The target is a DUF3223 domain-containing protein from Comamonadaceae, and the sequence shown may be just one domain of it.

Target sequence: MAKSVTLTKSGRHWNTQTEARAHFSEMLGRYRKGQAVPIGKDHDDLLALLEIYDVSGSKRGCGVASFFLDEDREHEGNTNCFYVRRTDGSSEDFSVHKAAIFVSKLQSKK

Starting binder, an 86-residue minibinder: NNHKKVKKLIKKARKLAKESAGSEEGREIAKKILKAMLEIILEMLDKGEITRKQKERYADVILELMNVFDVQNDEIFDLLLEVMAQ

Computed backbone of the complex, before any changes:
């Protein structure tokens, strides 16, 4: 039984969790510290992933304005993660690695 | 304190992963550890003993451990969903 991952809202499908995680890991490598993710495919994939992962809505808060890459302040330095920029200017960290695992497990439930 | 209990269970689960992640016995022990962790976290949420960021970090650790042990148990995942929904 394949543990596929599907992001319907951005039109993405991976046959395995490993492929989905690789997609987001490669995406992390395309940005530098402080760089905003432009509107486009990466933005759409991040938003689609976040809307499933953010069960309580607390990462989205008042609404998503954009995503950016910056240093992971909650772990040892030299590690980067995506952040969601909210419409009020606040930000929240967003682990795409954990989110991909979560979506895979959620979508494996029947 | 309940944070200390959860951190001790994390250490136990990580040691178990190094020793037994691929075995059925290891998976069954892991399920018990994960359920205990989730129940303690729910208690901390009810009592206001845990911040949202601490809850998120614990939930992420539990999710990773479920992935390592290949836990597909609906009860444990439903408890995780309950934690994440708060």
């Amino acid at each position: 039984m394949a543990k596929s991952v599907t992001l319907t809202k951005s039109g993405r499908h991976w046959n395995t969790q490993t492929e989905a995680r690789a997609h987001f890991s490669e995406m992390l490598g395309r940005y530098r510290k402080g760089q905003a993710v432009p509107i486009g495919k990466d933005h759409d994939d991040l938003l689609a992933l976040l809307e499933i992962y953010d069960v309580s809505g607390s990462k989205r808060g008042c609404g998503v304005a954009s995503f950016f890459l910056d240093e992971d302040r909650e772990h040892e330095g030299n590690t980067n993660c995506f952040y969601v920029r909210r419409t009020d200017g606040s930000s929240e960290d967003f682990s795409v690695h954990k989110a991909a695992i979560f979506v895979s497990k959620l979508q494996s439930k029947k | 304190n309940n944070h200390k209990k959860v951190k001790k269970l994390i250490k136990k689960a990580r040691k178990l992963a190094k020793e037994s992640a691929g075995s059925e016995e290891g998976r069954e022990i892991a399920k018990k550890i994960l359920k205990a962790m989730l129940e303690i976290i729910l208690e901390m949420l009810d009592k206001g003993e845990i911040t949202r960021k601490q809850k998120e970090r614990y939930a992420d650790v539990i999710l990773e451990l479920m992935n390592v042990f290949d836990v597909q148990n609906d009860e444990i995942f439903d408890l995780l969903l309950e934690v994440m929904a708060q």

The site includes a helical stretch of the target carrying Lys98, Ile101, Phe102, Lys105 and Leu106, with Tyr53, Val55 and several loop lysines around it. The binder meets it mainly through its third and fourth helices. All structures and binding outcomes here are computational estimates, and none has been measured. Each round makes swaps in the current lead, the best design so far.

## Round 1: D70A/M84R/A85S

The binder's Asp70 forms a salt bridge with target Lys3, its Met84 packs against target Tyr53, Val55 and Phe102, and its Ala85 grazes target Val55 and Ser56. Following D70A/M84R/A85S, the binder is predicted to bind less tightly, so the starting design stays.

Arg84 gains a hydrogen bond to the target's Tyr53 backbone but loses Val55, Ala70 gives up the salt bridge, and Ser85 changes little. The lost contacts may explain the drop, though no single swap can be blamed.

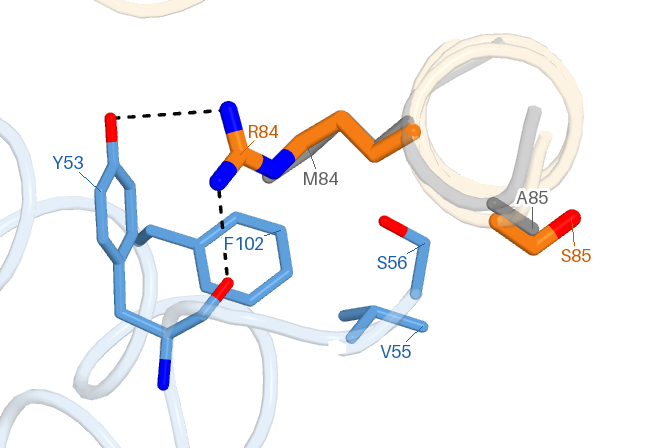
M84R/A85S beside target Tyr53, Val55, Ser56 and Phe102, with old side chains gray, new ones orange and target residues blue. Each close-up shows one of several predicted models, with close polar atoms joined by dashes; the description keeps to bonds found in a majority of the models.

## Round 2: N67V/D70Q/F77D

Binder Asn67 hydrogen-bonds to target Gln17 and rests on Ile101 and Lys105. The binder's Asp70 pairs with target Lys3, and its Phe77 lies across target Phe102, Lys105, Leu106 and Lys109. Against the current lead, this variant is computed to be far worse and is dropped.

No reliable pose emerges. Losing a hydrogen bond and a salt bridge while putting a carboxylate on a hydrophobic patch could all contribute.

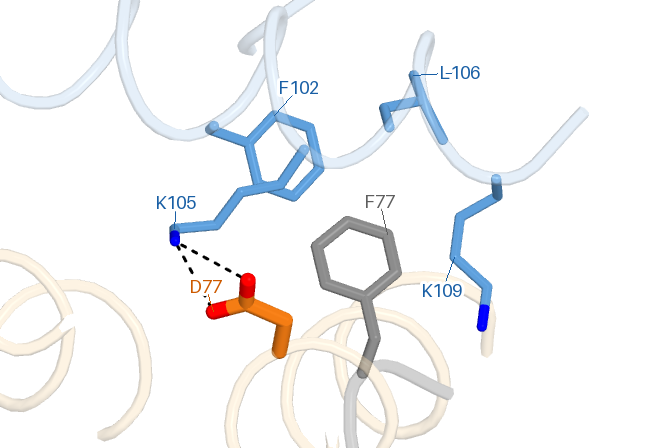
F77D with target Phe102, Lys105, Leu106 and Lys109.

## Round 3: F77R

Here only binder Phe77 changes, the ring covering target Phe102, Leu106 and the two neighboring lysines. F77R is expected to weaken binding greatly and is not kept.

Arg77 still touches target Lys105 and Leu106 but leaves Phe102 and Lys109, and binder Asp78 loses its salt bridge to Lys109. A few new contacts elsewhere do not compensate. A positive charge probably sits badly on a nonpolar patch bordered by lysines.

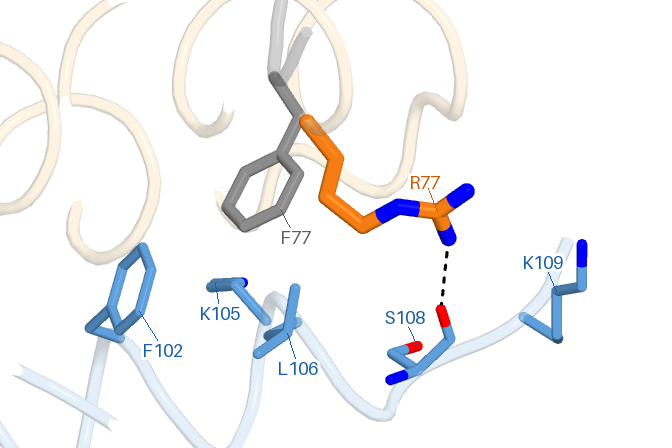
F77R with target Phe102, Lys105, Leu106, Ser108 and Lys109.

## Round 4: M84K

Binder Met84 sits against target Tyr53, Val55 and Phe102. With M84K, the binder is predicted to bind more tightly, and this becomes the current lead.

Lys84 keeps all three contacts and adds a hydrogen bond to the target's Tyr53 backbone. Its methylene chain seems to stand in for methionine while its amine finds a polar partner. Arg84 made that bond too, but without Val55. The predicted gain comes despite lost salt bridges from binder Lys53 to target Glu92 and Asp93, and from binder Glu56 to target Lys59.

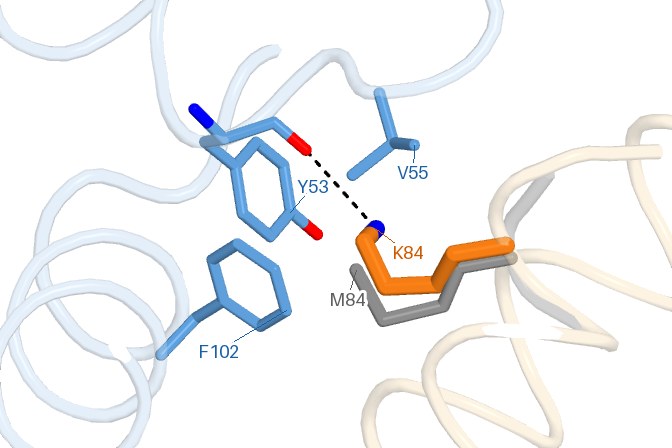
M84K with target Tyr53, Val55 and Phe102.

## Round 5: K31E/Q72E/L81I

The binder's Lys31 has no lasting contact with the target, its Gln72 brushes target Lys3, and its Leu81 packs against target Phe102 and Leu106. Relative to the current lead, the trio is modelled as better, and all three swaps carry forward.

Glu72 forms a salt bridge with target Lys3, Ile81 touches target Phe102 and Lys109, and Glu31 stays off the interface. Added negative charge may suit this lysine-rich surface, but the individual contributions cannot be separated.

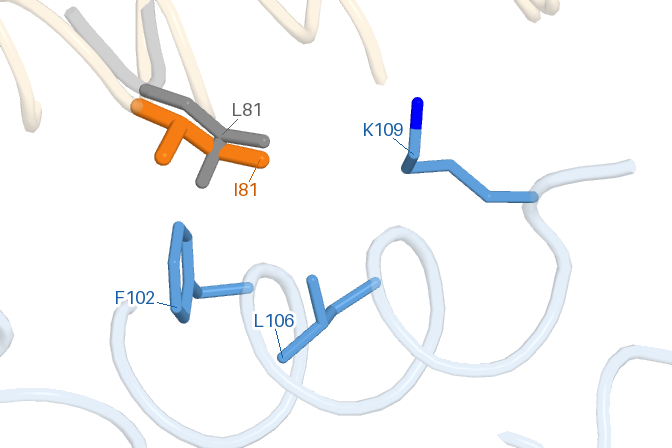
L81I with target Phe102, Leu106 and Lys109.

## Round 6: L63F/K84E/A85T

Binder Leu63 rests on target Ile101 and Phe102, and binder Ala85 skims target Val55 and Ser56. Besides its Tyr53, Val55 and Phe102 contacts, binder Lys84 now shares a backbone hydrogen bond with target Ser56. These swaps are expected to weaken binding sharply, and the current lead stands.

The complex cannot be placed with confidence. Glutamate cannot donate the side-chain hydrogen bond that lysine does, and a ring at 63 may crowd the interface.

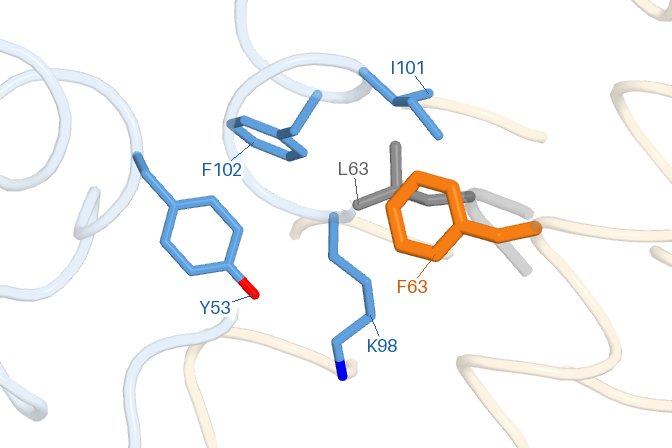
L63F with target Tyr53, Lys98, Ile101 and Phe102.

## Round 7: K4R

Lys4, in the binder's first helix, makes no persistent contact with the target. Following K4R, the binder is predicted to bind about as tightly as the current lead, which is retained.

Arg4 finds no partner either, as might be expected of a conservative swap away from the interface.

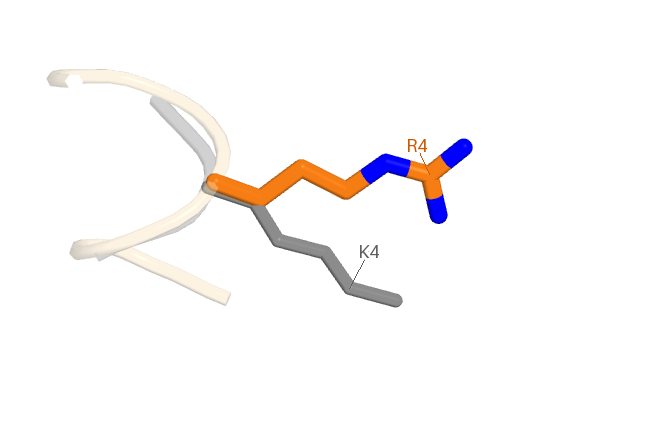
K4R, with no target residue close enough to be drawn.

## Round 8: D74T/I81R/A85S

The binder's Asp74 lightly touches target Lys109 and Lys110, its Ile81 packs against target Phe102 and Lys109, and its Ala85 grazes target Val55 and Ser56. The computed comparison with the current lead comes out worse, so the swaps are discarded.

Arg81 contacts target Phe102 and Leu106 but brings its charge close to Lys109. Thr74 and Ser85 remain marginal. Repulsion is a plausible cause, perhaps compounded by removing the acid at 74.

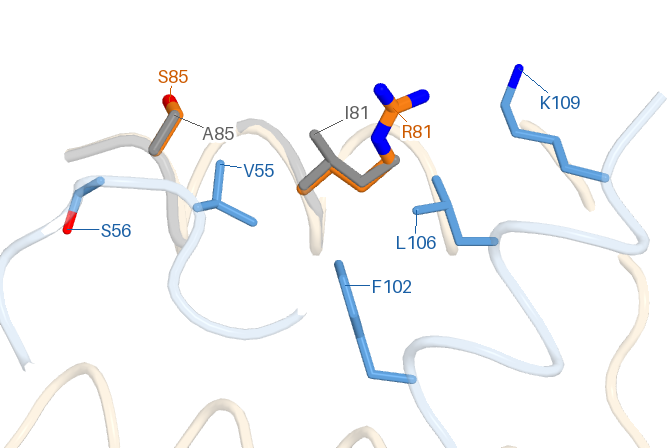
I81R/A85S with target Val55, Ser56, Phe102, Leu106 and Lys109.

## Round 9: E56V/N67L/K84W

Binder Glu56 only brushes target Tyr53 and Lys59. The binder's Asn67 bonds to target Gln17 and touches Ile101, and its Lys84 both packs against and bonds to target Tyr53. Together the swaps are expected to weaken binding severely and are set aside.

There is no trustworthy pose to inspect. Three polar side chains become hydrophobic at once, and neither leucine nor tryptophan is likely to reproduce the old hydrogen bonds.

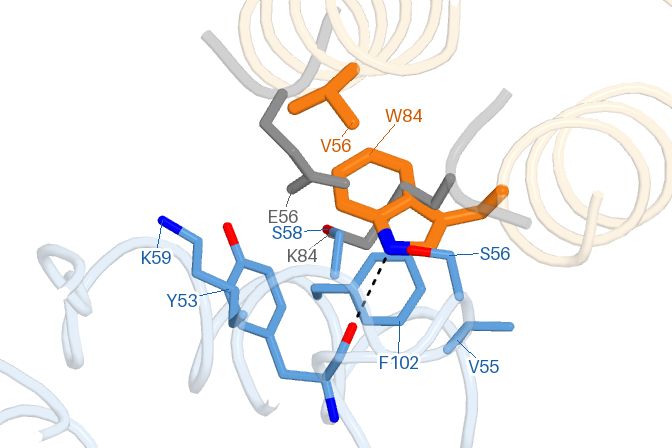
E56V/K84W with target Tyr53, Val55, Ser56, Ser58, Lys59 and Phe102.

## Round 10: E56M

This swap changes only binder Glu56, with its faint contacts to target Tyr53 and Lys59. After E56M, the binder is predicted to bind far less tightly, and Glu56 stays.

The variant has no dependable pose, and such light contacts do not explain so large an effect. The carboxylate may matter through longer-range attraction to Lys59.

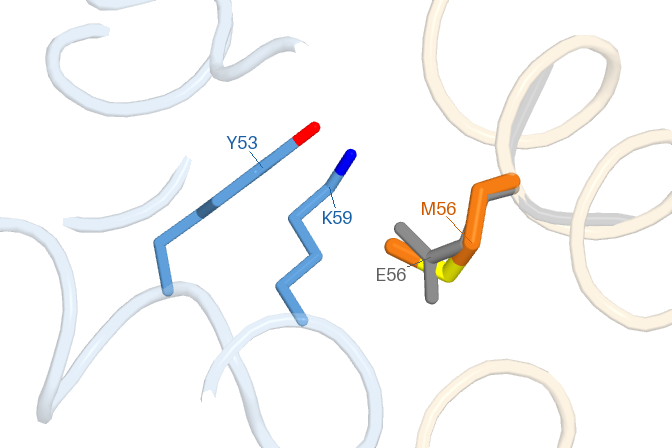
E56M laid onto the earlier design's pose, with target Tyr53 and Lys59.

## Round 11: N67A

Binder Asn67 spans target Gln17, through a hydrogen bond, and Ile101, through packing. Set against the current lead, N67A is computed to be much worse and is rejected.

Ala67 keeps the Ile101 contact but loses Gln17. A methyl group probably leaves this spot underfilled, offering nothing in exchange for the bond.

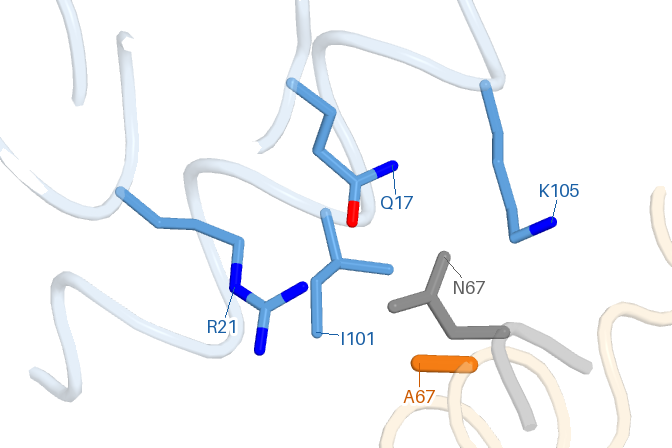
N67A with target Gln17, Arg21, Ile101 and Lys105.

## Round 12: F77M

Binder Phe77 still covers target Phe102, Lys105, Leu106 and Lys109. F77M is expected to strengthen binding and joins the current lead.

Met77 retains all four contacts. Nearby, binder Leu80 reaches target Phe102, binder Ile81 reaches target Leu106, and binder Glu72 adds a salt bridge to target Lys105. Methionine is flexible and, unlike arginine or aspartate, nonpolar, so it may cover the patch while letting the fourth helix settle more snugly.

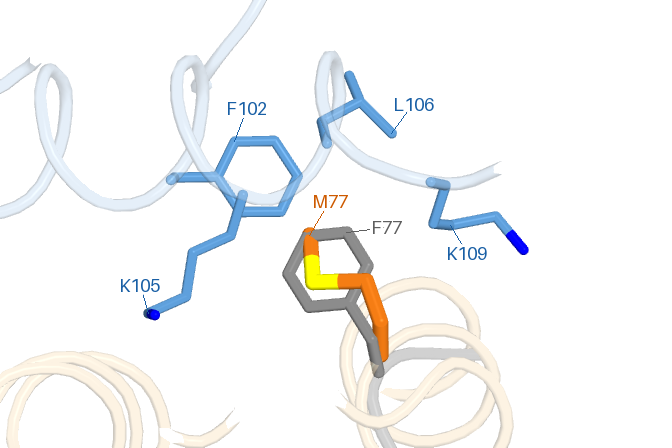
F77M with target Phe102, Lys105, Leu106 and Lys109.

## Round 13: R52K/D78Y/K84W

Binder Arg52 bonds to target Ser58 and pairs with Glu92, though it lies near the like-charged Arg86. The binder's Asp78 pairs with target Lys109, and its Lys84 engages target Tyr53, Val55, Ser56 and Phe102. With these swaps, predicted binding is far weaker, and none is kept.

No credible pose results. Tyr78 cannot form the salt bridge, and Trp84 may be too bulky, although it is never tested alone.

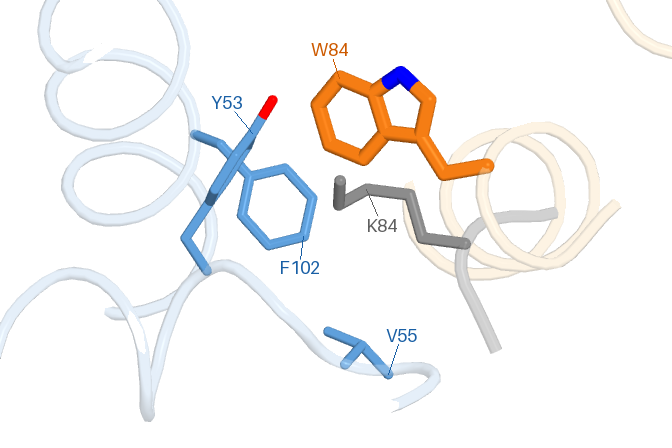
K84W with target Tyr53, Val55 and Phe102.

## Round 14: E56V

Binder Glu56, still at the fringe of target Tyr53 and Lys59, now becomes valine with no accompanying swaps. The variant is modelled as worse than the current lead and is dropped.

Val56 only grazes target Lys59. Binder Glu64 loses its packing against target Lys98, and binder Lys84 loses its backbone bond to target Ser56. Valine and methionine both remove the negative charge, which suggests that it helps here.

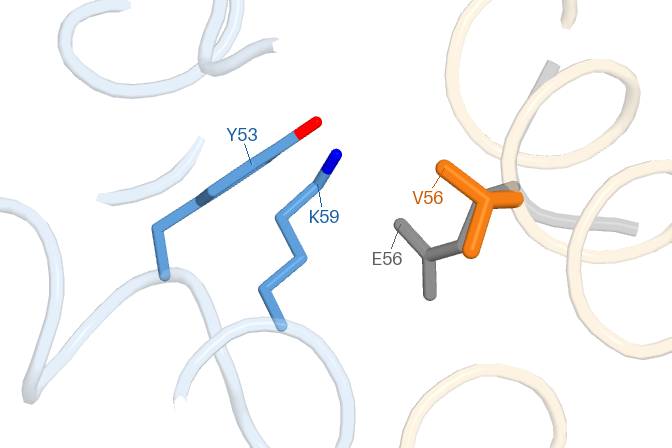
E56V with target Tyr53 and Lys59.

## Round 15: N67F

Binder Asn67 again starts out bonded to target Gln17 and resting on Ile101. N67F is expected to leave binding roughly as it is, so Asn67 remains.

Phe67 forfeits the hydrogen bond but packs against target Arg21, His97 and Ile101. The broader contact apparently repays the loss, which alanine could not do.

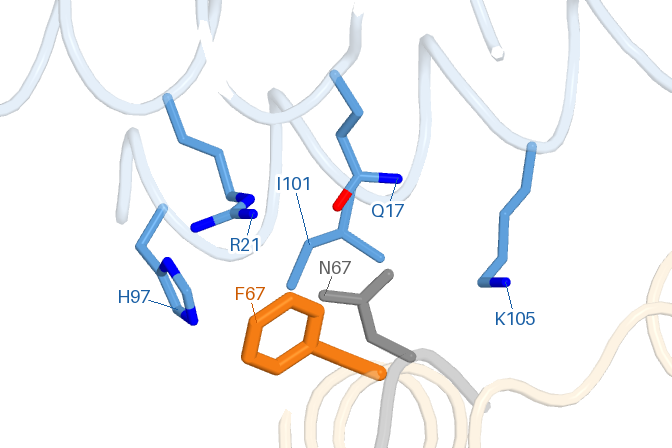
N67F with target Gln17, Arg21, His97, Ile101 and Lys105.

## Round 16: E72D

Binder Glu72 forms salt bridges with target Lys3 and Lys105. Following E72D, the binder is predicted to bind about as tightly as before, and the current lead is unchanged.

The shorter Asp72 touches Lys3 but makes neither bridge. These particular pairs may add little, or keeping a negative charge nearby may be enough.

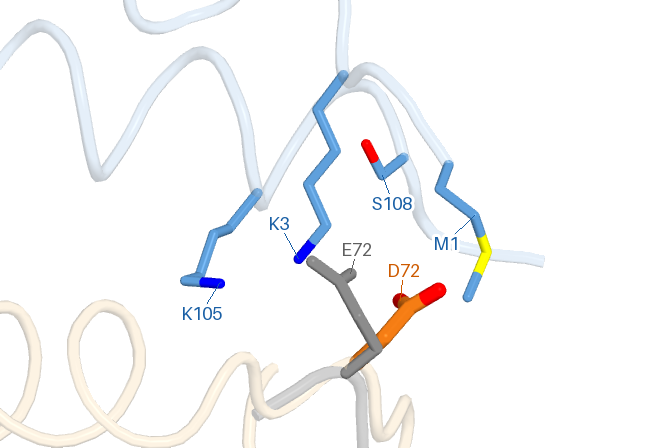
E72D with target Met1, Lys3, Lys105 and Ser108.

## The final design

The best design overall is the lead from round 12, carrying K31E/Q72E/F77M/L81I/M84K. It is predicted to bind far better than the starting binder, with a confidently modelled interface.

Final sequence: NNHKKVKKLIKKARKLAKESAGSEEGREIAEKILKAMLEIILEMLDKGEITRKQKERYADVILELMNVFDVENDEIMDLLIEVKAQ

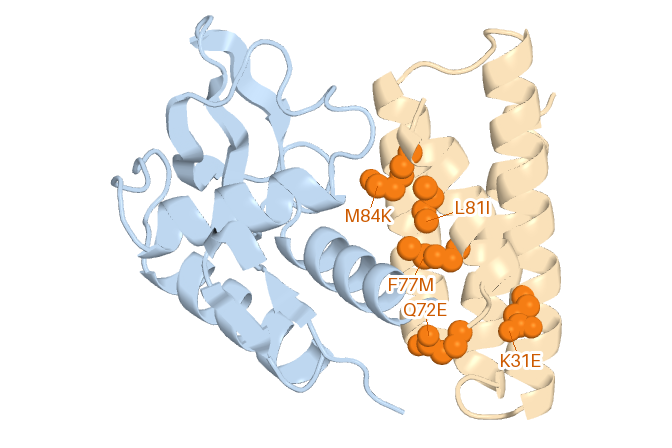
The whole final complex, with the target pale blue, the binder pale orange and side chains that differ from the start as orange spheres.

## What this target wants

The predictions favor nonpolar binder side chains around target Ile101, Phe102 and Leu106, supplied by Leu63, Met77, Leu80 and Ile81. At binder position 77, flexible methionine is preferred to phenylalanine. Position 84 favors lysine, which packs against target Tyr53, Val55 and Phe102 while bonding to the Tyr53 backbone. Position 67 accepts either asparagine, bonding to target Gln17, or phenylalanine, with wider packing.

Around that core, the favored design sets binder acids at 56, 70, 72 and 78 near target lysines, with either glutamate or aspartate serving at 72. Its Arg52 and Arg57 pair with target Glu92 and Glu74, though neither is tested alone.

The predictions argue against arginine at binder position 77, alanine at 67 and hydrophobic replacements for Glu56. Aspartate at 77, arginine at 81, phenylalanine at 63, and glutamate or tryptophan at 84 also look unfavorable, but that evidence comes only from combined swaps.